The target is uracil phosphoribosyltransferase from Aeropyrum pernix: MVAAVRVIGGETPLARYVLKVLRDRTTGFPEFRRYVRIAGSILAVYIAGELGWVEEEVETPLGAKAKELAPAGPVYLVGILGASLPMVEGFASMMPEARIALVAARRVEEPGRLKIEVYYSRLPRMFDGPAVVLDPMLATGKTVAEAVRLARDRGASKVVIGSIIASRQGVEYISSLYGDTPIYTLALDPELDENYFIVPGLGDAGDRALGVEP

The starting nanobody, numbered sequentially like the target, is: EVQLVESGGGLVQPGGSLRLSCAASGYTFSRYRMSWVRQAPGKGLEWIGRITSGGSTDYNPSLKSLVTISRDNSKNTLYLQMNSLRAEDTATYYCARTEEWENGWMGKTTAWEQYDHWGQGTTVTVSS

Structure prediction before any mutation:
Amino acid sequence: MVAAVRVIGGETPLARYVLKVLRDRTTGFPEFRRYVRIAGSILAVYIAGELGWVEEEVETPLGAKAKELAPAGPVYLVGILGASLPMVEGFASMMPEARIALVAARRVEEPGRLKIEVYYSRLPRMFDGPAVVLDPMLATGKTVAEAVRLARDRGASKVVIGSIIASRQGVEYISSLYGDTPIYTLALDPELDENYFIVPGLGDAGDRALGVEP
Amino acid sequence: EVQLVESGGGLVQPGGSLRLSCAASGYTFSRYRMSWVRQAPGKGLEWIGRITSGGSTDYNPSLKSLVTISRDNSKNTLYLQMNSLRAEDTATYYCARTEEWENGWMGKTTAWEQYDHWGQGTTVTVSS
Repeated sequence: MVAAVRVIGGETPLARYVLKVLRDRTTGFPEFRRYVRIAGSILAVYIAGELGWVEEEVETPLGAKAKELAPAGPVYLVGILGASLPMVEGFASMMPEARIALVAARRVEEPGRLKIEVYYSRLPRMFDGPAVVLDPMLATGKTVAEAVRLARDRGASKVVIGSIIASRQGVEYISSLYGDTPIYTLALDPELDENYFIVPGLGDAGDRALGVEP
Repeated sequence: EVQLVESGGGLVQPGGSLRLSCAASGYTFSRYRMSWVRQAPGKGLEWIGRITSGGSTDYNPSLKSLVTISRDNSKNTLYLQMNSLRAEDTATYYCARTEEWENGWMGKTTAWEQYDHWGQGTTVTVSS
């Protein structure tokens, strides 16, 4: 099964406006960080349809009853530390009861392969609900795939991926491992360069969001 | 709106037994872990035990011989059976919706519990 990819840039001009700001080389780090947060909020609107909901009756100040929706159970955001921080906050602002899990990973170079090592995490022992893995840049897909694995190994019945920009290669990699995992992204870009940056992309999301170079 | 309502508290003689109930509403009860916690007058919170959505239990070692936690998902109800009660078991007993979390750092892990909703409590007094 090929993972379902939903490109939000084709669905709302607001996503394209956010991308304009984020792609622009002249956008400074305070504005970049702000718009990464906004991208997270947009993703929440679109990803909400993948999450489980139940009807809930509420009483208005007029004493009238209305049926609305509430999450069916816990919802977890899995932030890949670095540039995902403002993105996670933006998503959480739309779903304030979402739990925030964190993963810090680093590249470990070995002959003939790129390997990901998780050196810090903050995770529920069991994901008792859907998990949304958030990373601004789905480039090779290796770090995101590790986060997906962690959530699934801890019982997540549904995992959804949210990114600002995904590469075709990263989407294909995730699809090869987790074909039932939907991917929501503002943009899908055609390629990676020799340093695994997404092209045309937006540069280094971590450096641009956090105001420092790693 | 998540609501948790405890009942079944009261006065009991030392050596006696009591069963507490916790009625849950406003969420999908069967999907959540639940815990019992108590607070003796003037003391801090003391964890009693927890039960998973599937019915597996884990207890405070110092209370393990005195308590049994169960749940009926069809009735959205959590139970605490207490036996051989002692004066020191006098406390307000709360049910809570519970999650267990882990921090990992360089291969080392620590776990903790997080409670996101609590009941109002039911008071148990063990006295002759």

All structures and binding changes here are computed predictions, not laboratory measurements.

Q: The binder's CDR3 residue Glu99 forms a salt bridge with target Arg99. How does predicted binding shift, if at all, with p.Glu99Asp?

A: It shifts downward, and no reliable pose emerges. Aspartate may be too short to bridge well. The starting design remains the template, the best design so far.

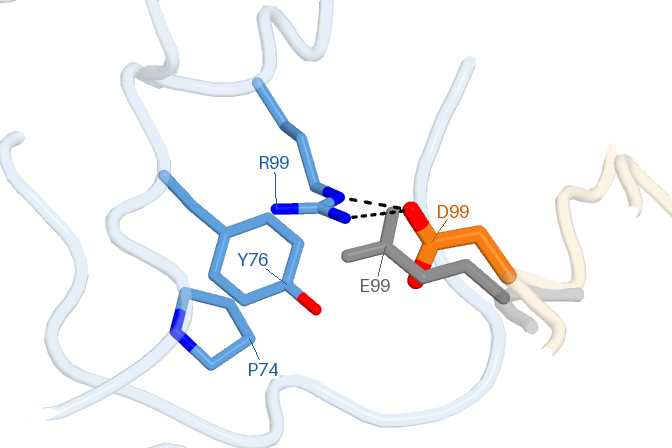
Mutation p.Glu99Asp (old side chain gray, new orange) with target Pro74, Tyr76 and Arg99 (blue). Throughout, dashed lines are the polar contacts of just the one model drawn; a bond that most other predictions lack is treated as absent in the text.

Q: After p.Glu99Tyr replaces that same salt-bridging glutamate, is the nanobody predicted to bind more or less avidly?

A: More avidly, and this variant becomes the template. Tyr99 lies against target Tyr76 and Arg99, while binder Arg97 gains a salt bridge to target Glu97. A ring probably covers this surface better than either acid.

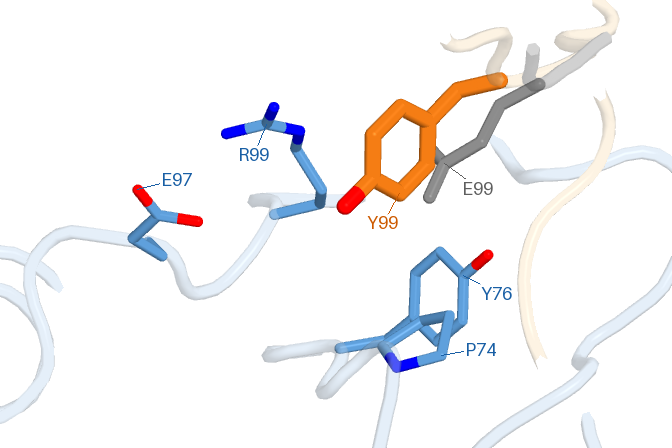
Mutation p.Glu99Tyr with target Tyr76, Glu97 and Arg99.

Q: In CDR3, Gly104 and Met106 form backbone hydrogen bonds with target Ser121 and Tyr119, respectively, and Met106 also leans on Tyr119. Do p.Gly104Val and p.Met106Tyr together strengthen the modelled hold?

A: No, it gets far weaker, and the binder cannot be placed with confidence. Added bulk may disrupt the backbone pairing, but neither mutation can be blamed alone.

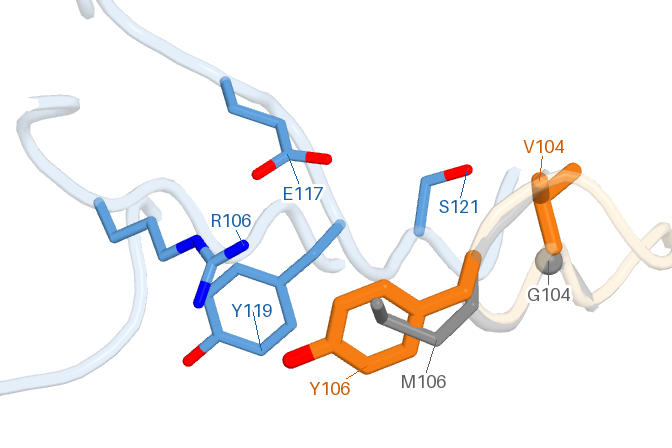
Mutations p.Gly104Val and p.Met106Tyr with target Arg106, Tyr119 and Ser121.

Q: Trp101 in CDR3 nestles among target Arg99, Ile100, Ala101, Arg122, Leu123 and Pro124. Does p.Trp101Phe show enhanced predicted affinity over the template?

A: No, greatly diminished, with no dependable pose. The smaller ring probably cannot fill the space that tryptophan occupies.

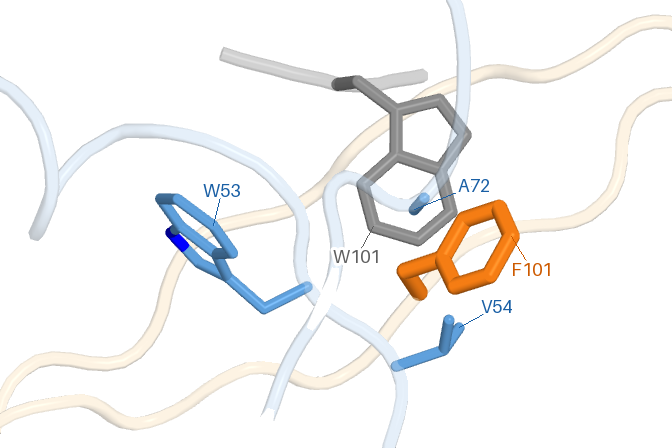
Mutation p.Trp101Phe, the old binder overlaid on the new pose, with target Trp53, Val54 and Ala72.

Q: Binder Gly104 pairs with the backbone of target Ser121. Is computed binding stronger or weaker with p.Gly104His?

A: Weaker. The backbone bond survives and binder Arg33 gains packing against target Asp128, so the contacts do not explain the decline.

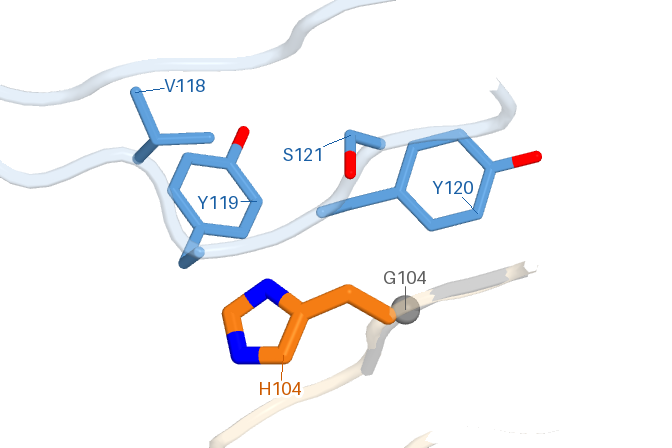
Mutation p.Gly104His with target Tyr119, Tyr120 and Ser121.

Q: Tyr32 in CDR1 rests on the target loop at Gly73 and Pro74. How does predicted binding shift with p.Tyr32Asn?

A: It shifts sharply downward, leaving the pose uncertain. Small, polar asparagine likely cannot replace a broad ring lying against glycine and proline.

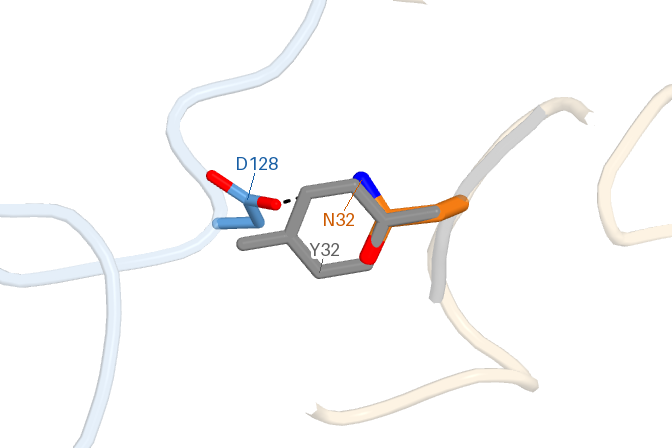
Mutation p.Tyr32Asn, the old binder overlaid on the new pose, with target Asp128.

Q: Glu102 in CDR3 makes a backbone hydrogen bond with target Leu123 and a salt bridge with Arg154 on a target helix. After p.Glu102Asp, is modelled binding more or less avid?

A: Far less avid, with no convincing pose. The charge is unchanged, which suggests that glutamate's extra reach matters.

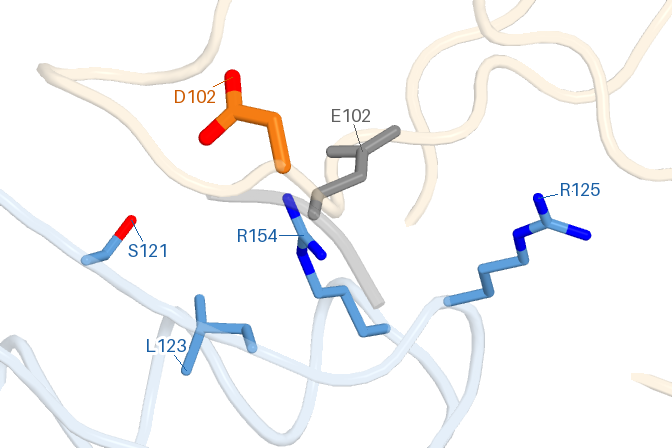
Mutation p.Glu102Asp with target Leu123, Arg125 and Arg154.

Q: Binder Gly104 bonds to target Ser121, and its neighbour Trp105 contacts target Tyr119 and Tyr120. Do p.Gly104Thr and p.Trp105Tyr together strengthen the predicted hold?

A: Yes, and both enter the template. Thr104 keeps the backbone bond, and Tyr105 contacts only Tyr120. Threonine may favor an extended backbone, or the smaller ring may fit better, but their effects cannot be separated.

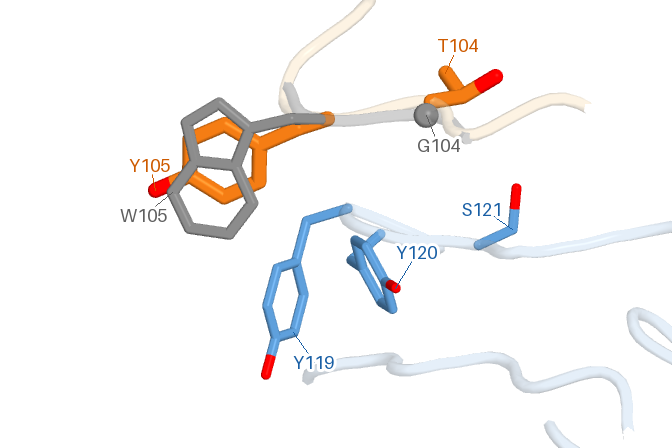
Mutations p.Gly104Thr and p.Trp105Tyr with target Tyr119, Tyr120 and Ser121.

Q: Binder Met106 now holds target Tyr119 only through its backbone. Does p.Met106Val show enhanced computed affinity?

A: No, comparable, so methionine stays. Valine makes the same hydrogen bond, which may be why the swap is tolerated.

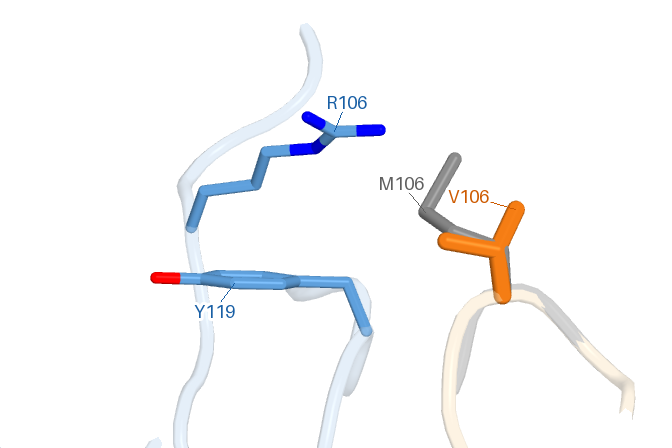
Mutation p.Met106Val with target Arg106 and Tyr119.

Q: Asn103 in CDR3 sits against target Arg122. Which word fits the predicted binding of p.Asn103Tyr: stronger or weaker?

A: Neither; it is about equal, and the template stands. Tyr103 lies against target Tyr120 instead, apparently an even trade.

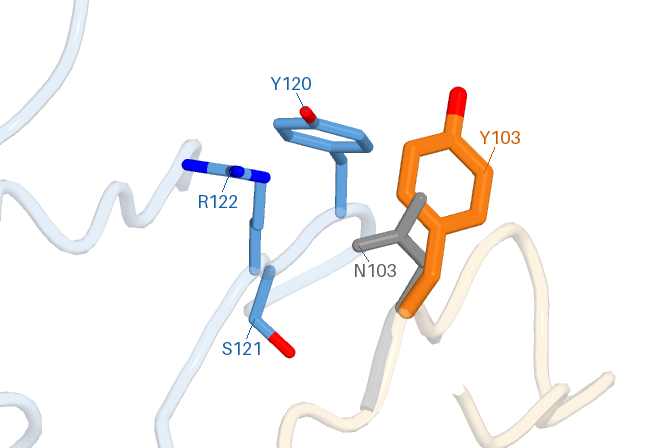
Mutation p.Asn103Tyr with target Tyr120, Ser121 and Arg122.

Q: How does modelled binding shift when p.Asn103Glu replaces that same asparagine beside target Arg122?

A: It shifts upward, and the mutation is kept. Glu103 both touches target Tyr120 and hydrogen-bonds to it. That bond, absent with tyrosine here, plausibly makes the difference.

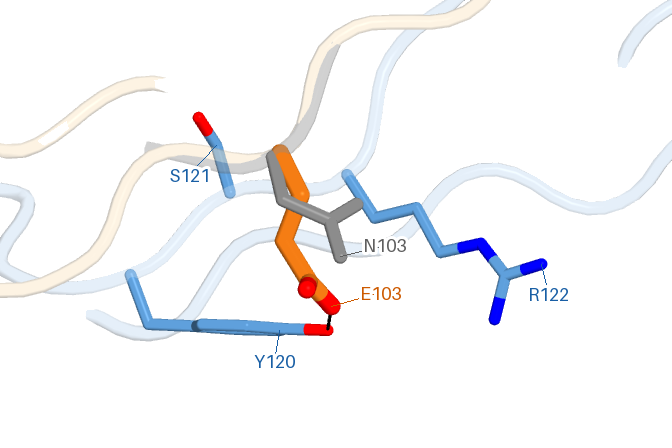
Mutation p.Asn103Glu with target Tyr120, Ser121 and Arg122.

Q: Arg31 in CDR1 contacts target Gly73 and hydrogen-bonds to the backbone of target Asp128. After p.Arg31Ser, is the nanobody expected to bind more or less avidly?

A: Apparently neither, so the template is unchanged. Ser31 bonds to the backbone of target Ala72 while binder Thr28 loses its bond there, so gains and losses may cancel.

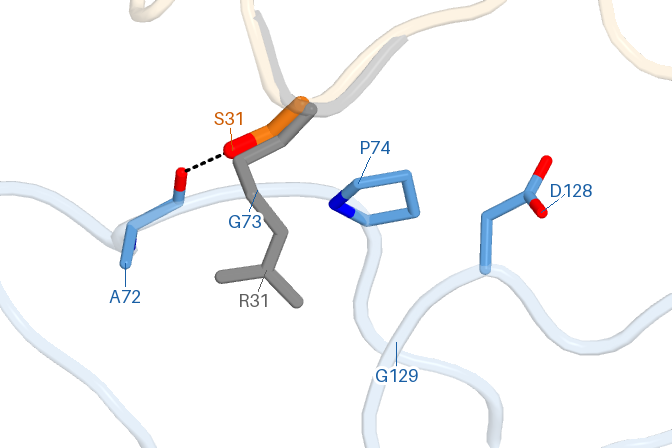
Mutation p.Arg31Ser with target Ala72, Gly73 and Asp128.

Q: Glu100 in CDR3 grips target Arg125 through a backbone hydrogen bond and a salt bridge. Does p.Glu100Phe strengthen the computed hold?

A: No, it gets weaker. Phe100 keeps the backbone bond and lies along Arg125, but packing seems a poor substitute for the charge pair.

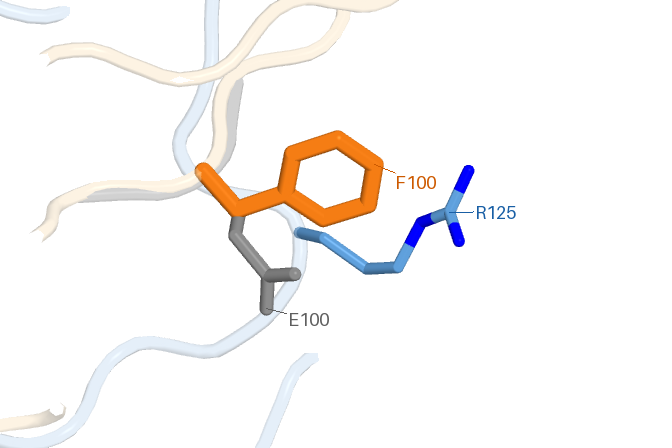
Mutation p.Glu100Phe with target Arg125.

Q: With p.Arg31Gly, the binder's side chain reaching target Gly73 and Asp128 is removed. Is predicted affinity enhanced over the template?

A: Yes, slightly, and the mutation is carried forward. Gly31 only grazes the target, but binder Thr28 settles against target Ala72 and moves its hydrogen bond to the backbone of target Pro71. Glycine's flexibility may let CDR1 seat better.

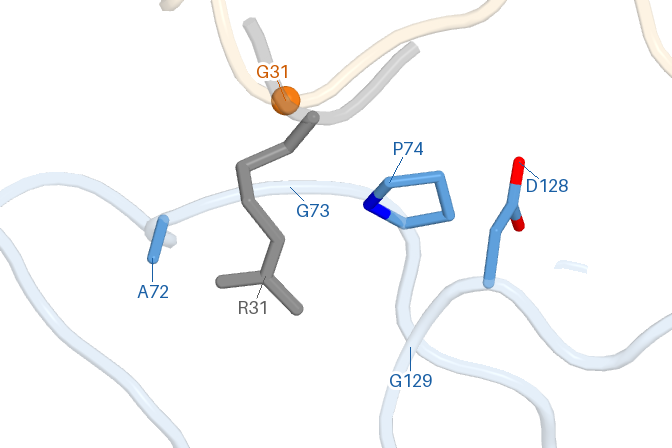
Mutation p.Arg31Gly with target Ala72, Gly73 and Asp128.

Q: In CDR3, Met106 pairs with the backbone of target Tyr119, while Gln114 has no lasting target contact. Is modelled binding stronger or weaker with p.Met106Glu plus p.Gln114Glu?

A: Slightly stronger, and both join the template. Glu106 keeps the backbone bond, and Glu114 forms a salt bridge with target Arg99, which loses a hydrogen bond to binder Tyr99. Negative charge probably suits this arginine-rich surface, though each mutation's share is unclear.

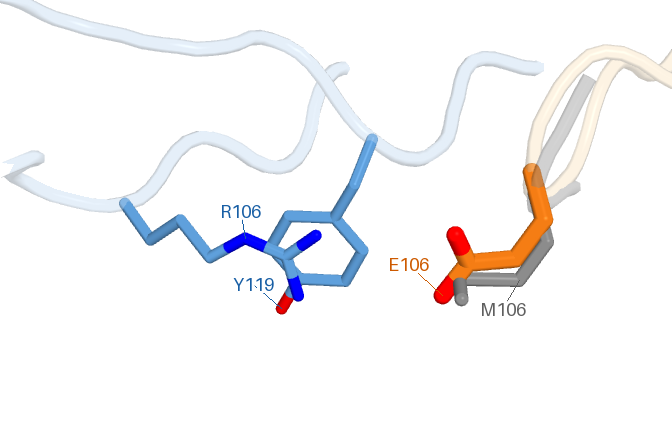
Mutation p.Met106Glu with target Arg106 and Tyr119.

Q: Gly26 in CDR1 just brushes target Glu56. How does predicted binding shift, if at all, with p.Gly26Tyr?

A: It hardly shifts, and glycine stays. Tyr26 also only skims Glu56, suggesting a peripheral position. Binder Glu100 loses its salt bridge to target Arg125 at no evident cost, so that bridge may not wholly explain the p.Glu100Phe result.

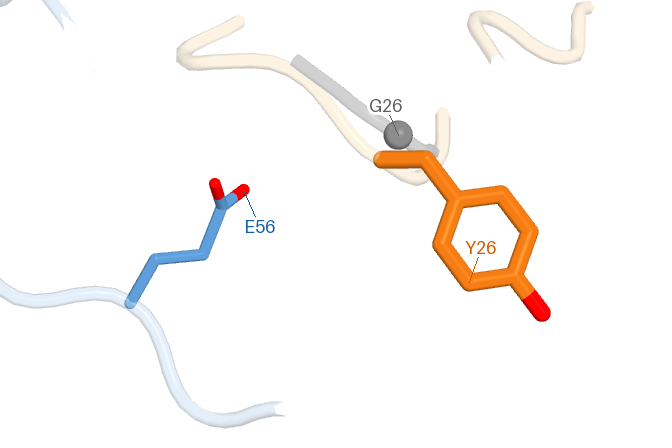
Mutation p.Gly26Tyr with target Glu56.

Q: Trp112 in CDR3 lies against target Arg122. After p.Trp112Gly, is computed binding more or less avid?

A: Less avid. Gly112 makes only glancing contact with target Arg125, and binder Tyr99 loses its packing against target Tyr76. A new salt bridge from binder Glu114 to Arg122 apparently cannot replace an aromatic face against that arginine.

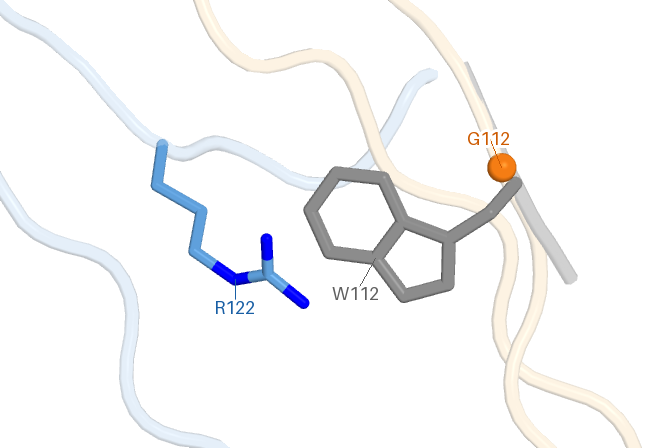
Mutation p.Trp112Gly with target Arg122.

Q: Binder Glu106 shares a backbone hydrogen bond with target Tyr119. Does p.Glu106Ile strengthen the predicted hold?

A: No, it gets weaker. That bond persists, but binder Tyr32 loses its hydrogen bond to target Gly73. Since valine matches methionine here, branching is a less likely cause than the loss of negative charge near target Arg106, although Glu106 shows no salt bridge.

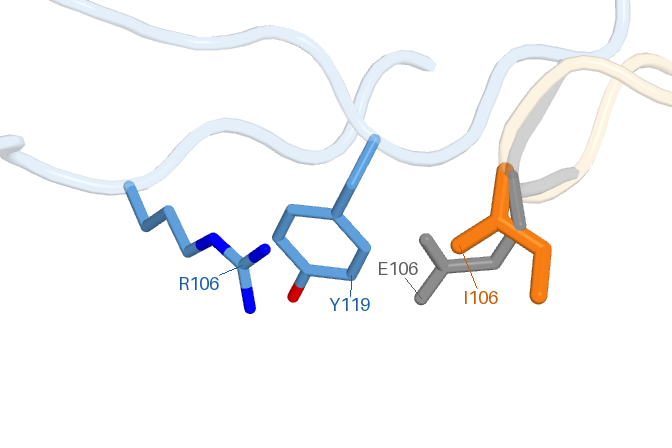
Mutation p.Glu106Ile with target Arg106 and Tyr119.

The best design overall carries p.Arg31Gly, p.Glu99Tyr, p.Asn103Glu, p.Gly104Thr, p.Trp105Tyr, p.Met106Glu and p.Gln114Glu. It has a confidently modelled interface and is predicted to bind far better than the start.

Its sequence is: EVQLVESGGGLVQPGGSLRLSCAASGYTFSGYRMSWVRQAPGKGLEWIGRITSGGSTDYNPSLKSLVTISRDNSKNTLYLQMNSLRAEDTATYYCARTYEWEETYEGKTTAWEEYDHWGQGTTVTVSS

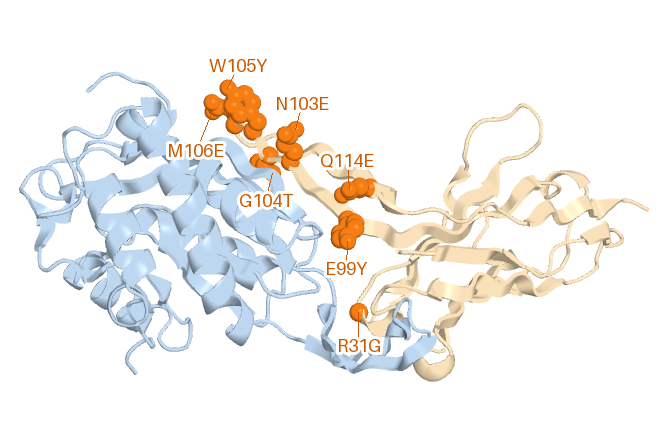
The final complex, with the target pale blue, the binder pale orange and side chains that differ from the start as orange spheres.

Against this target, the predictions favor a CDR3 whose positions 100, 102, 104 and 106 pair backbone to backbone with target Arg125, Leu123, Ser121 and Tyr119. They favor aromatic binder residues for packing: Trp101 at the centre, Tyr32 on target Gly73 and Pro74, Tyr99 on target Tyr76 and Arg99, and Trp112 on target Arg122. Glutamate is preferred at binder position 100 for target Arg125, at 102 for Arg125 and Arg154, and at 103 for Tyr120. Binder Thr104 with Tyr105 helps as a pair, while Glu106 with Glu114 adds a little, as does Gly31.

The predictions argue against shrinking binder Tyr32, Trp101 or Trp112, using aspartate at 99 or 102, and trading Glu100 or Glu106 for a hydrophobic residue. They also disfavor histidine at 104, and Val104 combined with Tyr106.